Biochemist: The target is a bacterial transcriptional regulator of the ArsR family: MSQAAIAQIFKALGDPVRLQIVQRLSNGAALCLGELSKDLGISRQGARKQIQALVSAKVVQLHPTGREVKVQLDAATLAQSKAFITALEAQWDERLQALKQFTEQ

The starting nanobody, numbered sequentially along its chain, is: EVQLVESGGGVVQPGGSLRLSCAASGFTDEDGAESWVRQAPGKGPEWVSWIEISDGSAFYADSVKGRFTISRDNSKNTLYLQMNSLRPEDTALYYCATDETDSDGEMSSSQGTLVTVSS

Predicted starting complex, target first:
Amino acid sequence: MSQAAIAQIFKALGDPVRLQIVQRLSNGAALCLGELSKDLGISRQGARKQIQALVSAKVVQLHPTGREVKVQLDAATLAQSKAFITALEAQWDERLQALKQFTEQ
Amino acid sequence: EVQLVESGGGVVQPGGSLRLSCAASGFTDEDGAESWVRQAPGKGPEWVSWIEISDGSAFYADSVKGRFTISRDNSKNTLYLQMNSLRPEDTALYYCATDETDSDGEMSSSQGTLVTVSS
Repeated sequence: MSQAAIAQIFKALGDPVRLQIVQRLSNGAALCLGELSKDLGISRQGARKQIQALVSAKVVQLHPTGREVKVQLDAATLAQSKAFITALEAQWDERLQALKQFTEQ
Repeated sequence: EVQLVESGGGVVQPGGSLRLSCAASGFTDEDGAESWVRQAPGKGPEWVSWIEISDGSAFYADSVKGRFTISRDNSKNTLYLQMNSLRPEDTALYYCATDETDSDGEMSSSQGTLVTVSS
């Protein structure tokens, strides 16, 4: 995954309303737009625009099912952002272990 | 309740263009959105495009970006899809839908119009 692609994922997640949307989808549920928009403190139109920002970053997918369009997390995309953070943590752990060994001896 | 009637489907050659129309009747919510969905033979439905009724903001699936244009004439309550540079894989039943839900949480949608891209 390119640096530009990972940056777009984090940009899309960097909003309180969009984080609420993601949290509502975190159990793997596919929810229709109406269900997803409840109690977000914004208009229906505002909620749809926030969902489109998540779609554009590929954080969520739209699934037409019968007469509904449902929203679901894209697990592969989130795994990529997790892998990036995991790699940073590993880099920090290596530096801390090197410093610890230096100071202990 | 909104009723949706679409038209404009047909047979075109690869590289050709078609314009689909979807006339809305009944009450239309200005805070609503309208979309195009397609279903290719033997496949599940695929969301194509979506437009906000109030301000005309438009959104597209990656598969159609740059080739398809969604628009709406609010004075006529009519949704359009201009399809350019058509490919055989665009062959599908196209229907329009709203984001308004009935009492069961379902969106209103049209019956569909067939688009066939074939040489």

None of these binders has been made or tested, so all structures and binding effects are predictions.

What does Trp50Tyr do to the nanobody?

Structural biologist: The variant is expected to be a much weaker binder. Trp50, on the strand entering CDR2, rests against the target's Leu33, Arg48, Gln52 and Leu62. With tyrosine, no reliable binding arrangement emerges, perhaps because its hydroxyl fits poorly near the leucines.

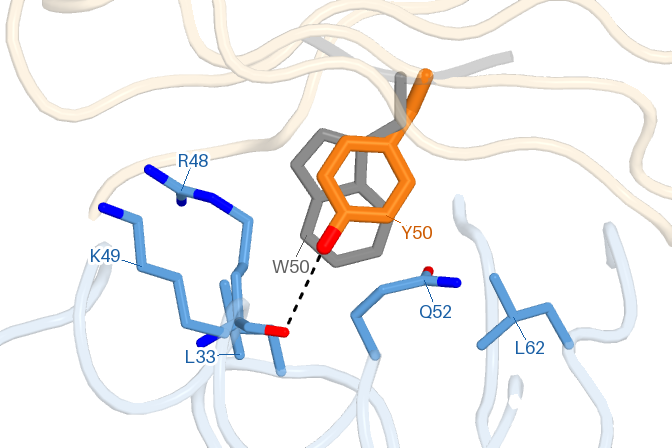
Trp50Tyr is shown with the old side chain gray, the new one orange, and target Leu33, Arg48, Gln52 and Leu62 blue. Each close-up shows one of several predicted models, with close polar atoms joined by dashes; the discussion ignores those that don't recur across predictions.

Biochemist: And Asp31Tyr + Trp50Tyr?

Structural biologist: Again, a much weaker binder than the starting baseline is expected. Asp31 in CDR1 originally hydrogen-bonds through its backbone to target Arg48. This complex is also uncertain, and Trp50Tyr alone could account for that.

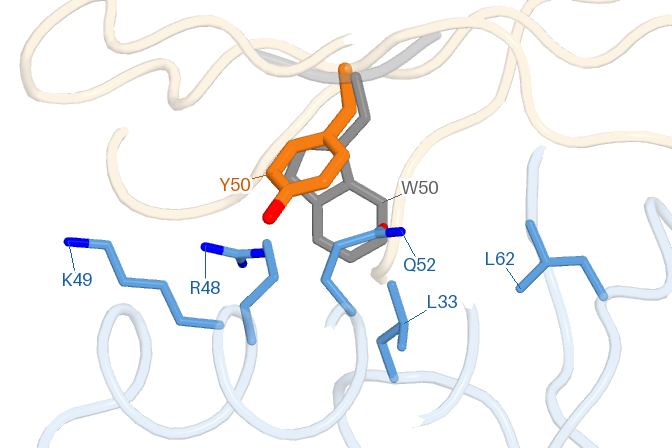
Trp50Tyr appears among target Leu33, Arg48, Lys49, Gln52 and Leu62.

Biochemist: What about Ser57Asp in CDR2?

Structural biologist: Predicted binding is about unchanged. Serine only grazes target Lys49, whereas aspartate lies against it and forms a salt bridge. The binder's Trp47 loses contact with target Gln52, which may offset the gain. The baseline stays.

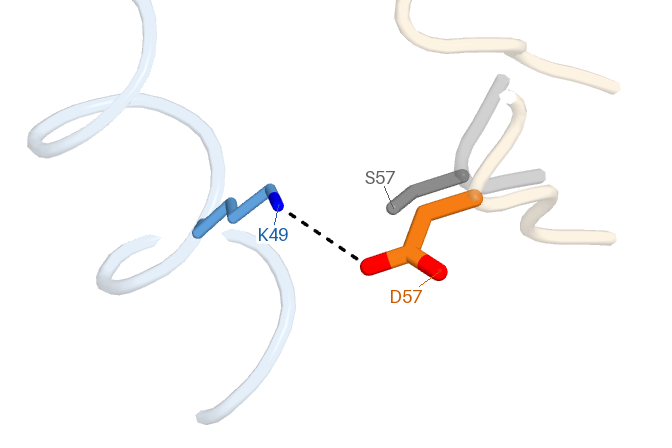
Ser57Asp is shown beside target Lys49.

Biochemist: How does Ala33Trp + Asp104Pro fare?

Structural biologist: It is expected to be a weaker binder. Ala33 in CDR1 sits against target Arg48, while Asp104 in CDR3 has no lasting contact. The variant cannot be placed reliably. Tryptophan might crowd the arginine, or proline might distort the loop.

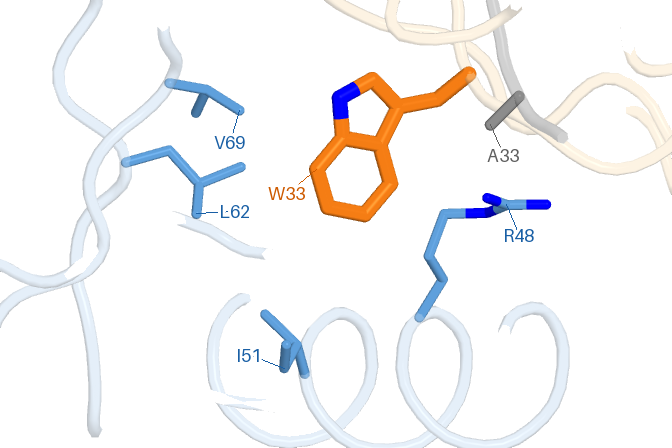
Ala33Trp is drawn with target Arg48, Ile51, Leu62 and Val69.

Biochemist: What comes of Trp50Tyr + Glu52Asn?

Structural biologist: That pair is expected to give a much weaker binder, with no dependable docking. Glu52 in CDR2 forms a salt bridge with target Arg48, which neutral asparagine cannot do, though Trp50Tyr is damaging enough alone.

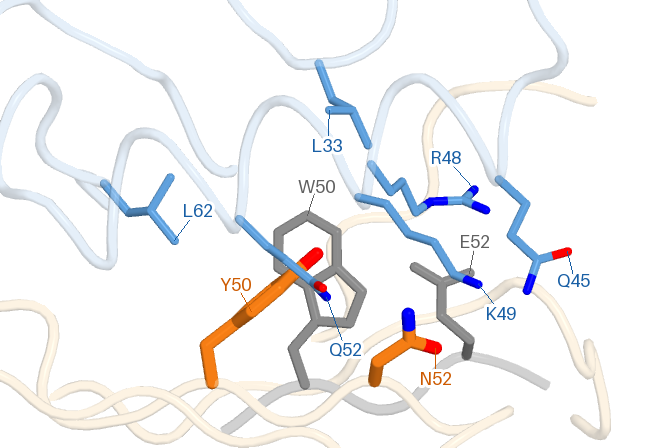
Trp50Tyr + Glu52Asn appears with target Leu33, Gln45, Arg48, Gln52 and Leu62.

Biochemist: And Trp50Leu?

Structural biologist: It is expected to bind about as well as the baseline, and is not kept. Leucine gives up tryptophan's broad packing and only brushes target Arg48 and Gln52. Tyrosine's problem is therefore probably its shape or polarity, more than the loss of the large ring.

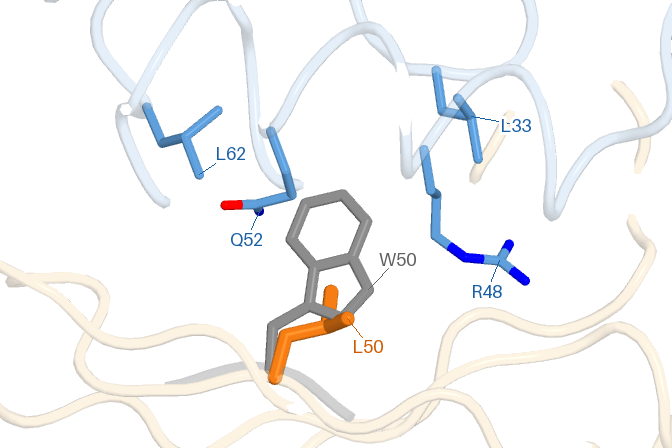
Trp50Leu is shown with target Leu33, Arg48, Gln52 and Leu62.

Biochemist: What does Ala33Asp + Glu52Thr do?

Structural biologist: A much weaker binder is expected, and its placement is unclear. Both original residues touch target Arg48. Supplying an acid at position 33 apparently cannot replace the one at 52, and may put charge where a small nonpolar group fits.

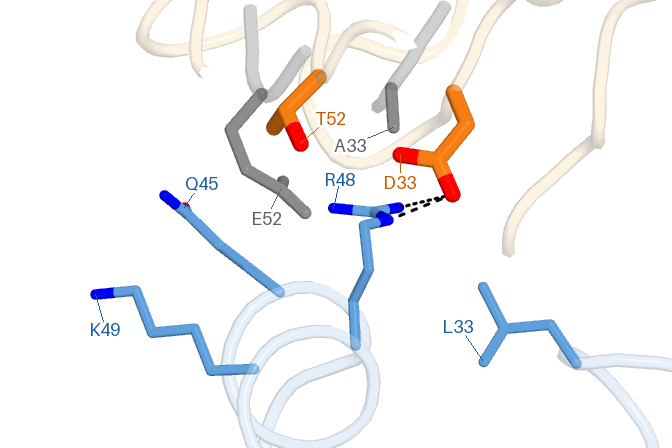
Ala33Asp + Glu52Thr appears with target Leu33, Gln45, Arg48 and Lys49.

Biochemist: What about Ile53Val?

Structural biologist: Expected binding stays much the same. Neither side chain at this CDR2 position keeps contact with the target, so removing one carbon probably matters little.

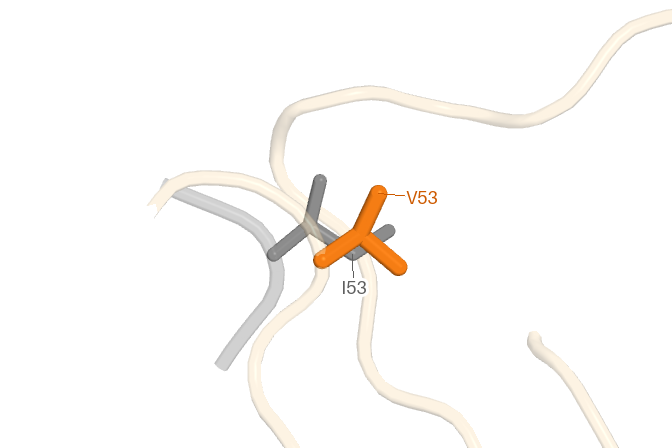
Ile53Val is shown with no target residue near enough to draw.

Biochemist: And its neighbour, Ser54Gly?

Structural biologist: This variant is expected to be a comparable binder. Serine's hydrogen bond to target Gln45 disappears, but the binder's Asp55 forms one with that glutamine, plausibly compensating.

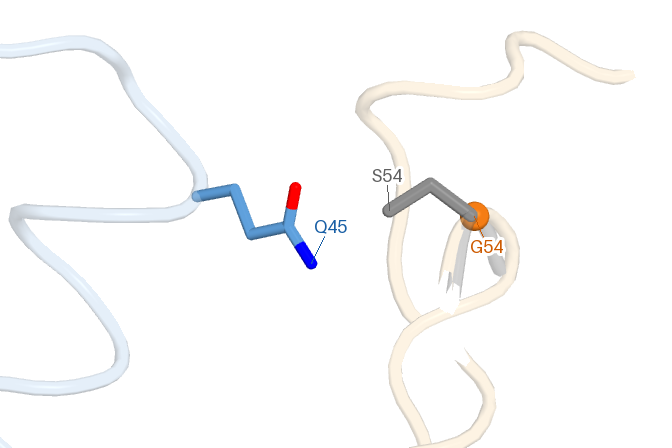
Ser54Gly is drawn beside target Gln45.

Biochemist: How does Glu52Ile fare?

Structural biologist: It is expected to be a weaker binder, without a convincing complex. A hydrocarbon side chain cannot reproduce glutamate's salt bridge to target Arg48, which is the likely cost.

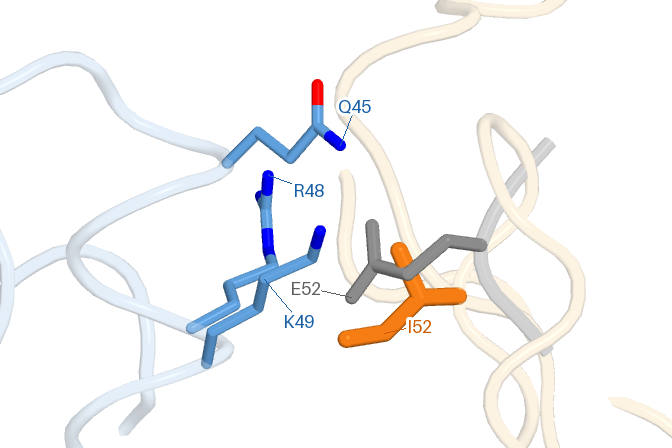
Glu52Ile appears with target Gln45, Arg48 and Lys49.

Biochemist: And Glu52Thr alone?

Structural biologist: Here too a weaker binder is expected, with uncertain docking. Threonine is polar but uncharged, suggesting that target Arg48 needs a negative partner here. The starting design remains the baseline.

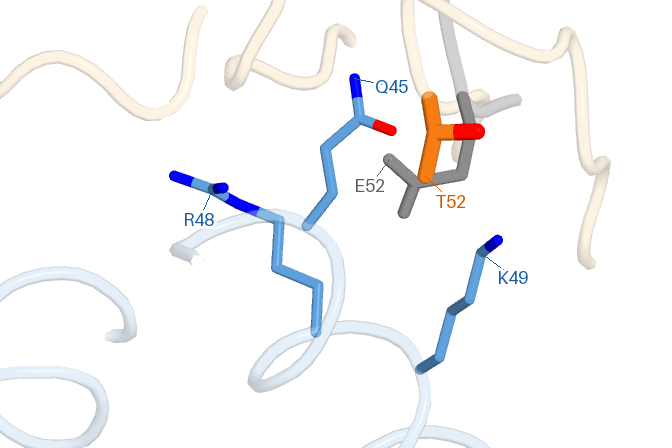
Glu52Thr is shown with target Gln45, Arg48 and Lys49.

Biochemist: What does Glu106His in CDR3 do?

Structural biologist: Predicted strength hardly moves, so it is not adopted. Glutamate skims target Arg67, while histidine packs against it and adds a hydrogen bond. The contacts don't explain the lack of benefit.

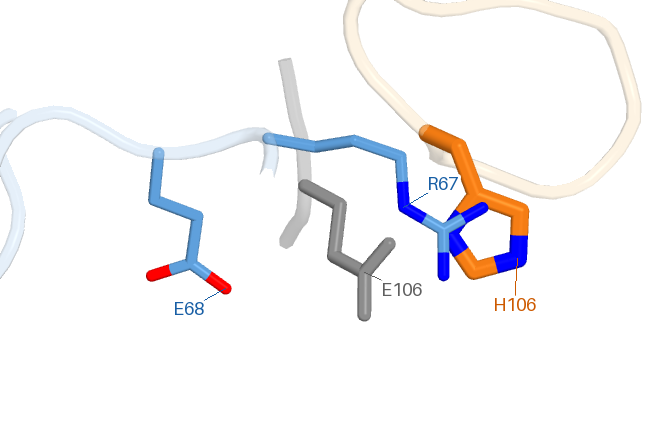
Glu106His is drawn with target Arg67 and Glu68.

Biochemist: And Met107Trp?

Structural biologist: This variant is expected to be a stronger binder, and becomes the baseline. At the end of CDR3, methionine lies against target Glu68, whereas tryptophan lies against Arg67. A broad aromatic face suits arginine's flat, charged group, which may explain the gain. The nanobody also shifts: its Leu4 meets Arg67, its Glu6 forms a salt bridge with that arginine, and its Trp47 trades target Gln52 for Val69.

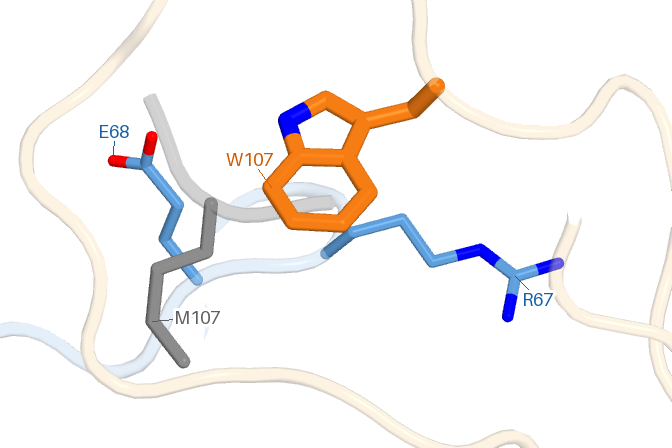
Met107Trp appears with target Arg67 and Glu68, the old binder overlaid on the new pose.

Biochemist: On that baseline, what about Asp31Ser + Phe59His?

Structural biologist: A weaker binder is expected. Position 31 loses its backbone hydrogen bond to target Arg48 and only just reaches Arg44. Position 59, just past CDR2, moves its packing from target Gln52 to Gln45. The binder's Asp55 also lets go of target Gln45, and its Tyr95 and Ser110 of target Arg67. Either mutation could be responsible.

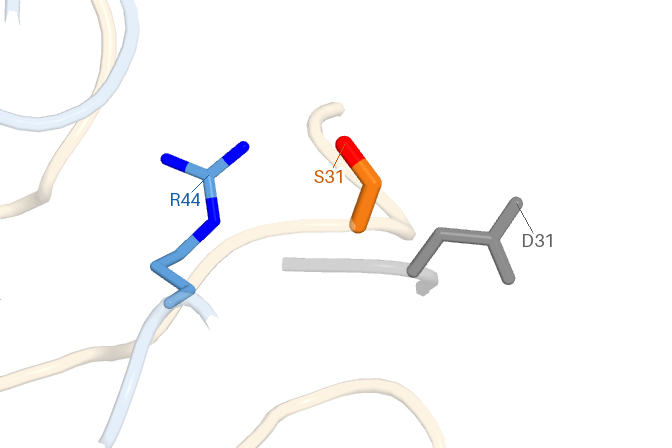
Asp31Ser is shown near target Arg44, the old binder overlaid on the new pose.

Biochemist: What comes of Asp55Gly + Asp99Asn?

Structural biologist: It is expected to be a much weaker binder, with no trustworthy placement. In the baseline, Asp55 hydrogen-bonds to target Gln45. Asp99 in CDR3 touches target Leu33, bonds backbone to backbone with Gly34, and forms salt bridges with Arg44 and Arg48. Neutralizing it is a plausible cause, though Asp55Gly may contribute.

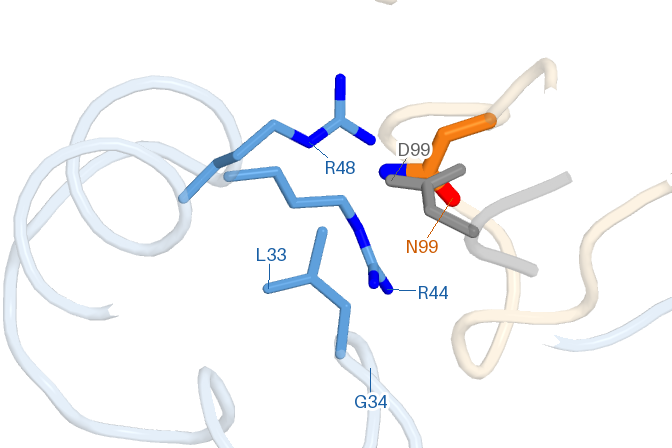
Asp99Asn appears among target Leu33, Gly34, Arg44 and Arg48.

Biochemist: And Phe59Asn + Asp99Tyr?

Structural biologist: The expectation is a weaker binder. Asn59 replaces packing against target Gln52 with hydrogen bonds to Gln52 and Ser56. Tyr99 touches target Leu33 and Arg48 and bonds to Gly34's backbone, but has neither salt bridge. The nanobody shifts and gains some contacts, yet its Glu6 and Asp29 lose their bridges to target Arg67 and Arg44, respectively. The new contacts seemingly cannot repay the lost charge pairs.

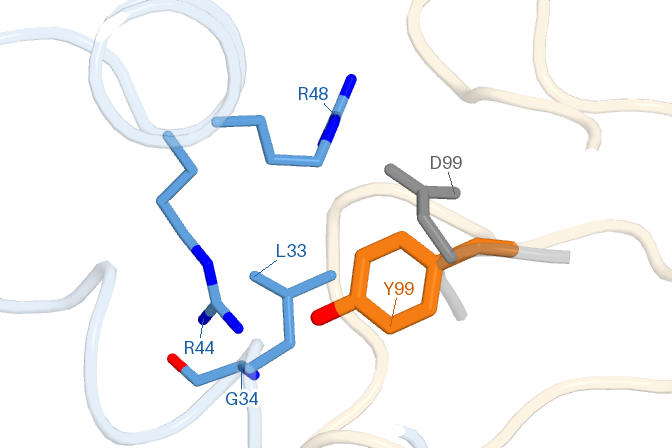
Asp99Tyr is drawn with target Leu33, Gly34, Arg44 and Arg48, the old binder overlaid on the new pose.

Biochemist: How does Ser57Asp + Thr101Asp fare?

Structural biologist: It is expected to be a stronger binder, and both mutations join the baseline. Position 57 goes from grazing target Gln45 to a salt bridge with Lys49. Thr101 in CDR3 lightly touches target Cys32 and Glu68, while Asp101 sits near Glu35 and Glu68, where like charges should repel. The binder's Ser103, however, gains a backbone hydrogen bond to Glu68. Ser57Asp alone made little difference on the earlier baseline, so the credit cannot be assigned.

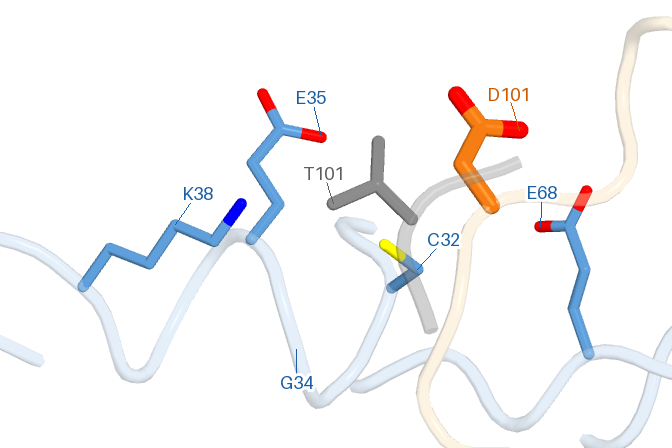
Thr101Asp appears with target Cys32, Gly34, Glu35, Lys38 and Glu68.

Biochemist: What about Glu52Asp + Ala58Thr?

Structural biologist: A stronger binder is expected, and both are kept. The shorter Asp52 gives up packing against target Gln45 and Arg48 but preserves the Arg48 salt bridge. Thr58 brushes target Gln52, where alanine had no lasting contact. The binder's Asp31 now meets target Arg44, and its Asp57 hydrogen-bonds to target Gln52. The loops may settle more snugly, through either mutation or both.

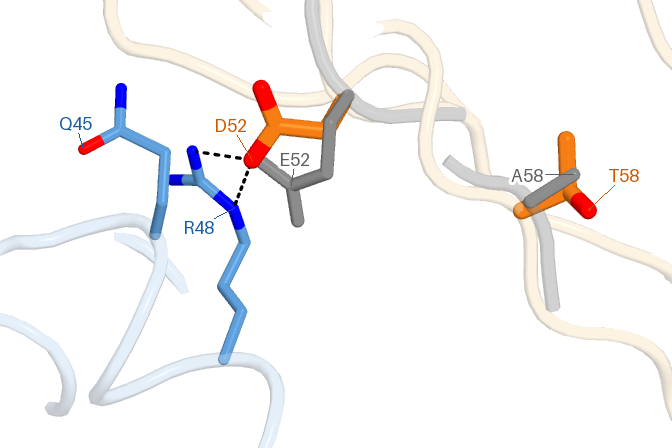
Glu52Asp + Ala58Thr is shown with target Gln45 and Arg48.

Biochemist: Which design comes out best overall?

Structural biologist: The one carrying Glu52Asp + Ser57Asp + Ala58Thr + Thr101Asp + Met107Trp. It is expected to be a much stronger binder than the start, and its interface is predicted with confidence: EVQLVESGGGVVQPGGSLRLSCAASGFTDEDGAESWVRQAPGKGPEWVSWIDISDGDTFYADSVKGRFTISRDNSKNTLYLQMNSLRPEDTALYYCATDEDDSDGEWSSSQGTLVTVSS

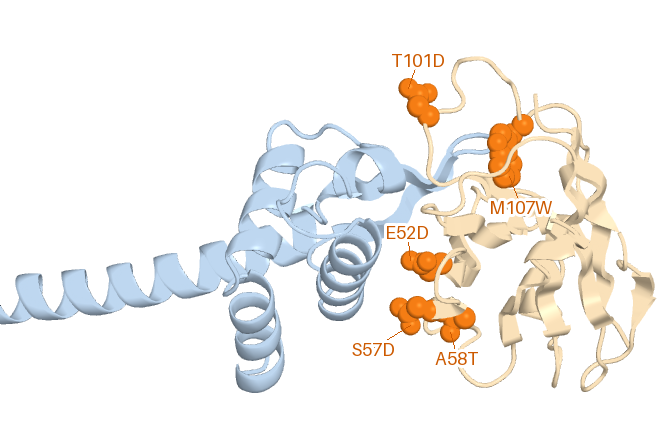
The final complex shows the target in pale blue and the binder in pale orange, with mutated side chains as orange spheres.

Biochemist: So what does this target want from a binder?

Structural biologist: The predictions favor acids facing its basic residues. Binder Asp52 and Asp99 pair with target Arg48, Asp29 and Asp99 with Arg44, Asp57 with Lys49, and Asp62 with Lys58. They also favor tryptophan at 107 against target Arg67, supported by the binder's Glu6, Tyr95 and nearby backbone hydrogen bonds.

Nonpolar packing completes the interface. Binder Val37, Pro45 and Trp47 cover target Pro64, Ala33 and Trp50 meet target Arg48, and Phe59 lies against target Gln52 and Val55. Position 50 tolerates leucine, and 53, 54 and 106 accept the substitutions tried.

The clearest things to avoid are tyrosine at 50 and an uncharged residue at 52. On the less direct evidence of paired mutations, the predictions also favor keeping 33 small and neutral, 59 a phenylalanine and 99 acidic.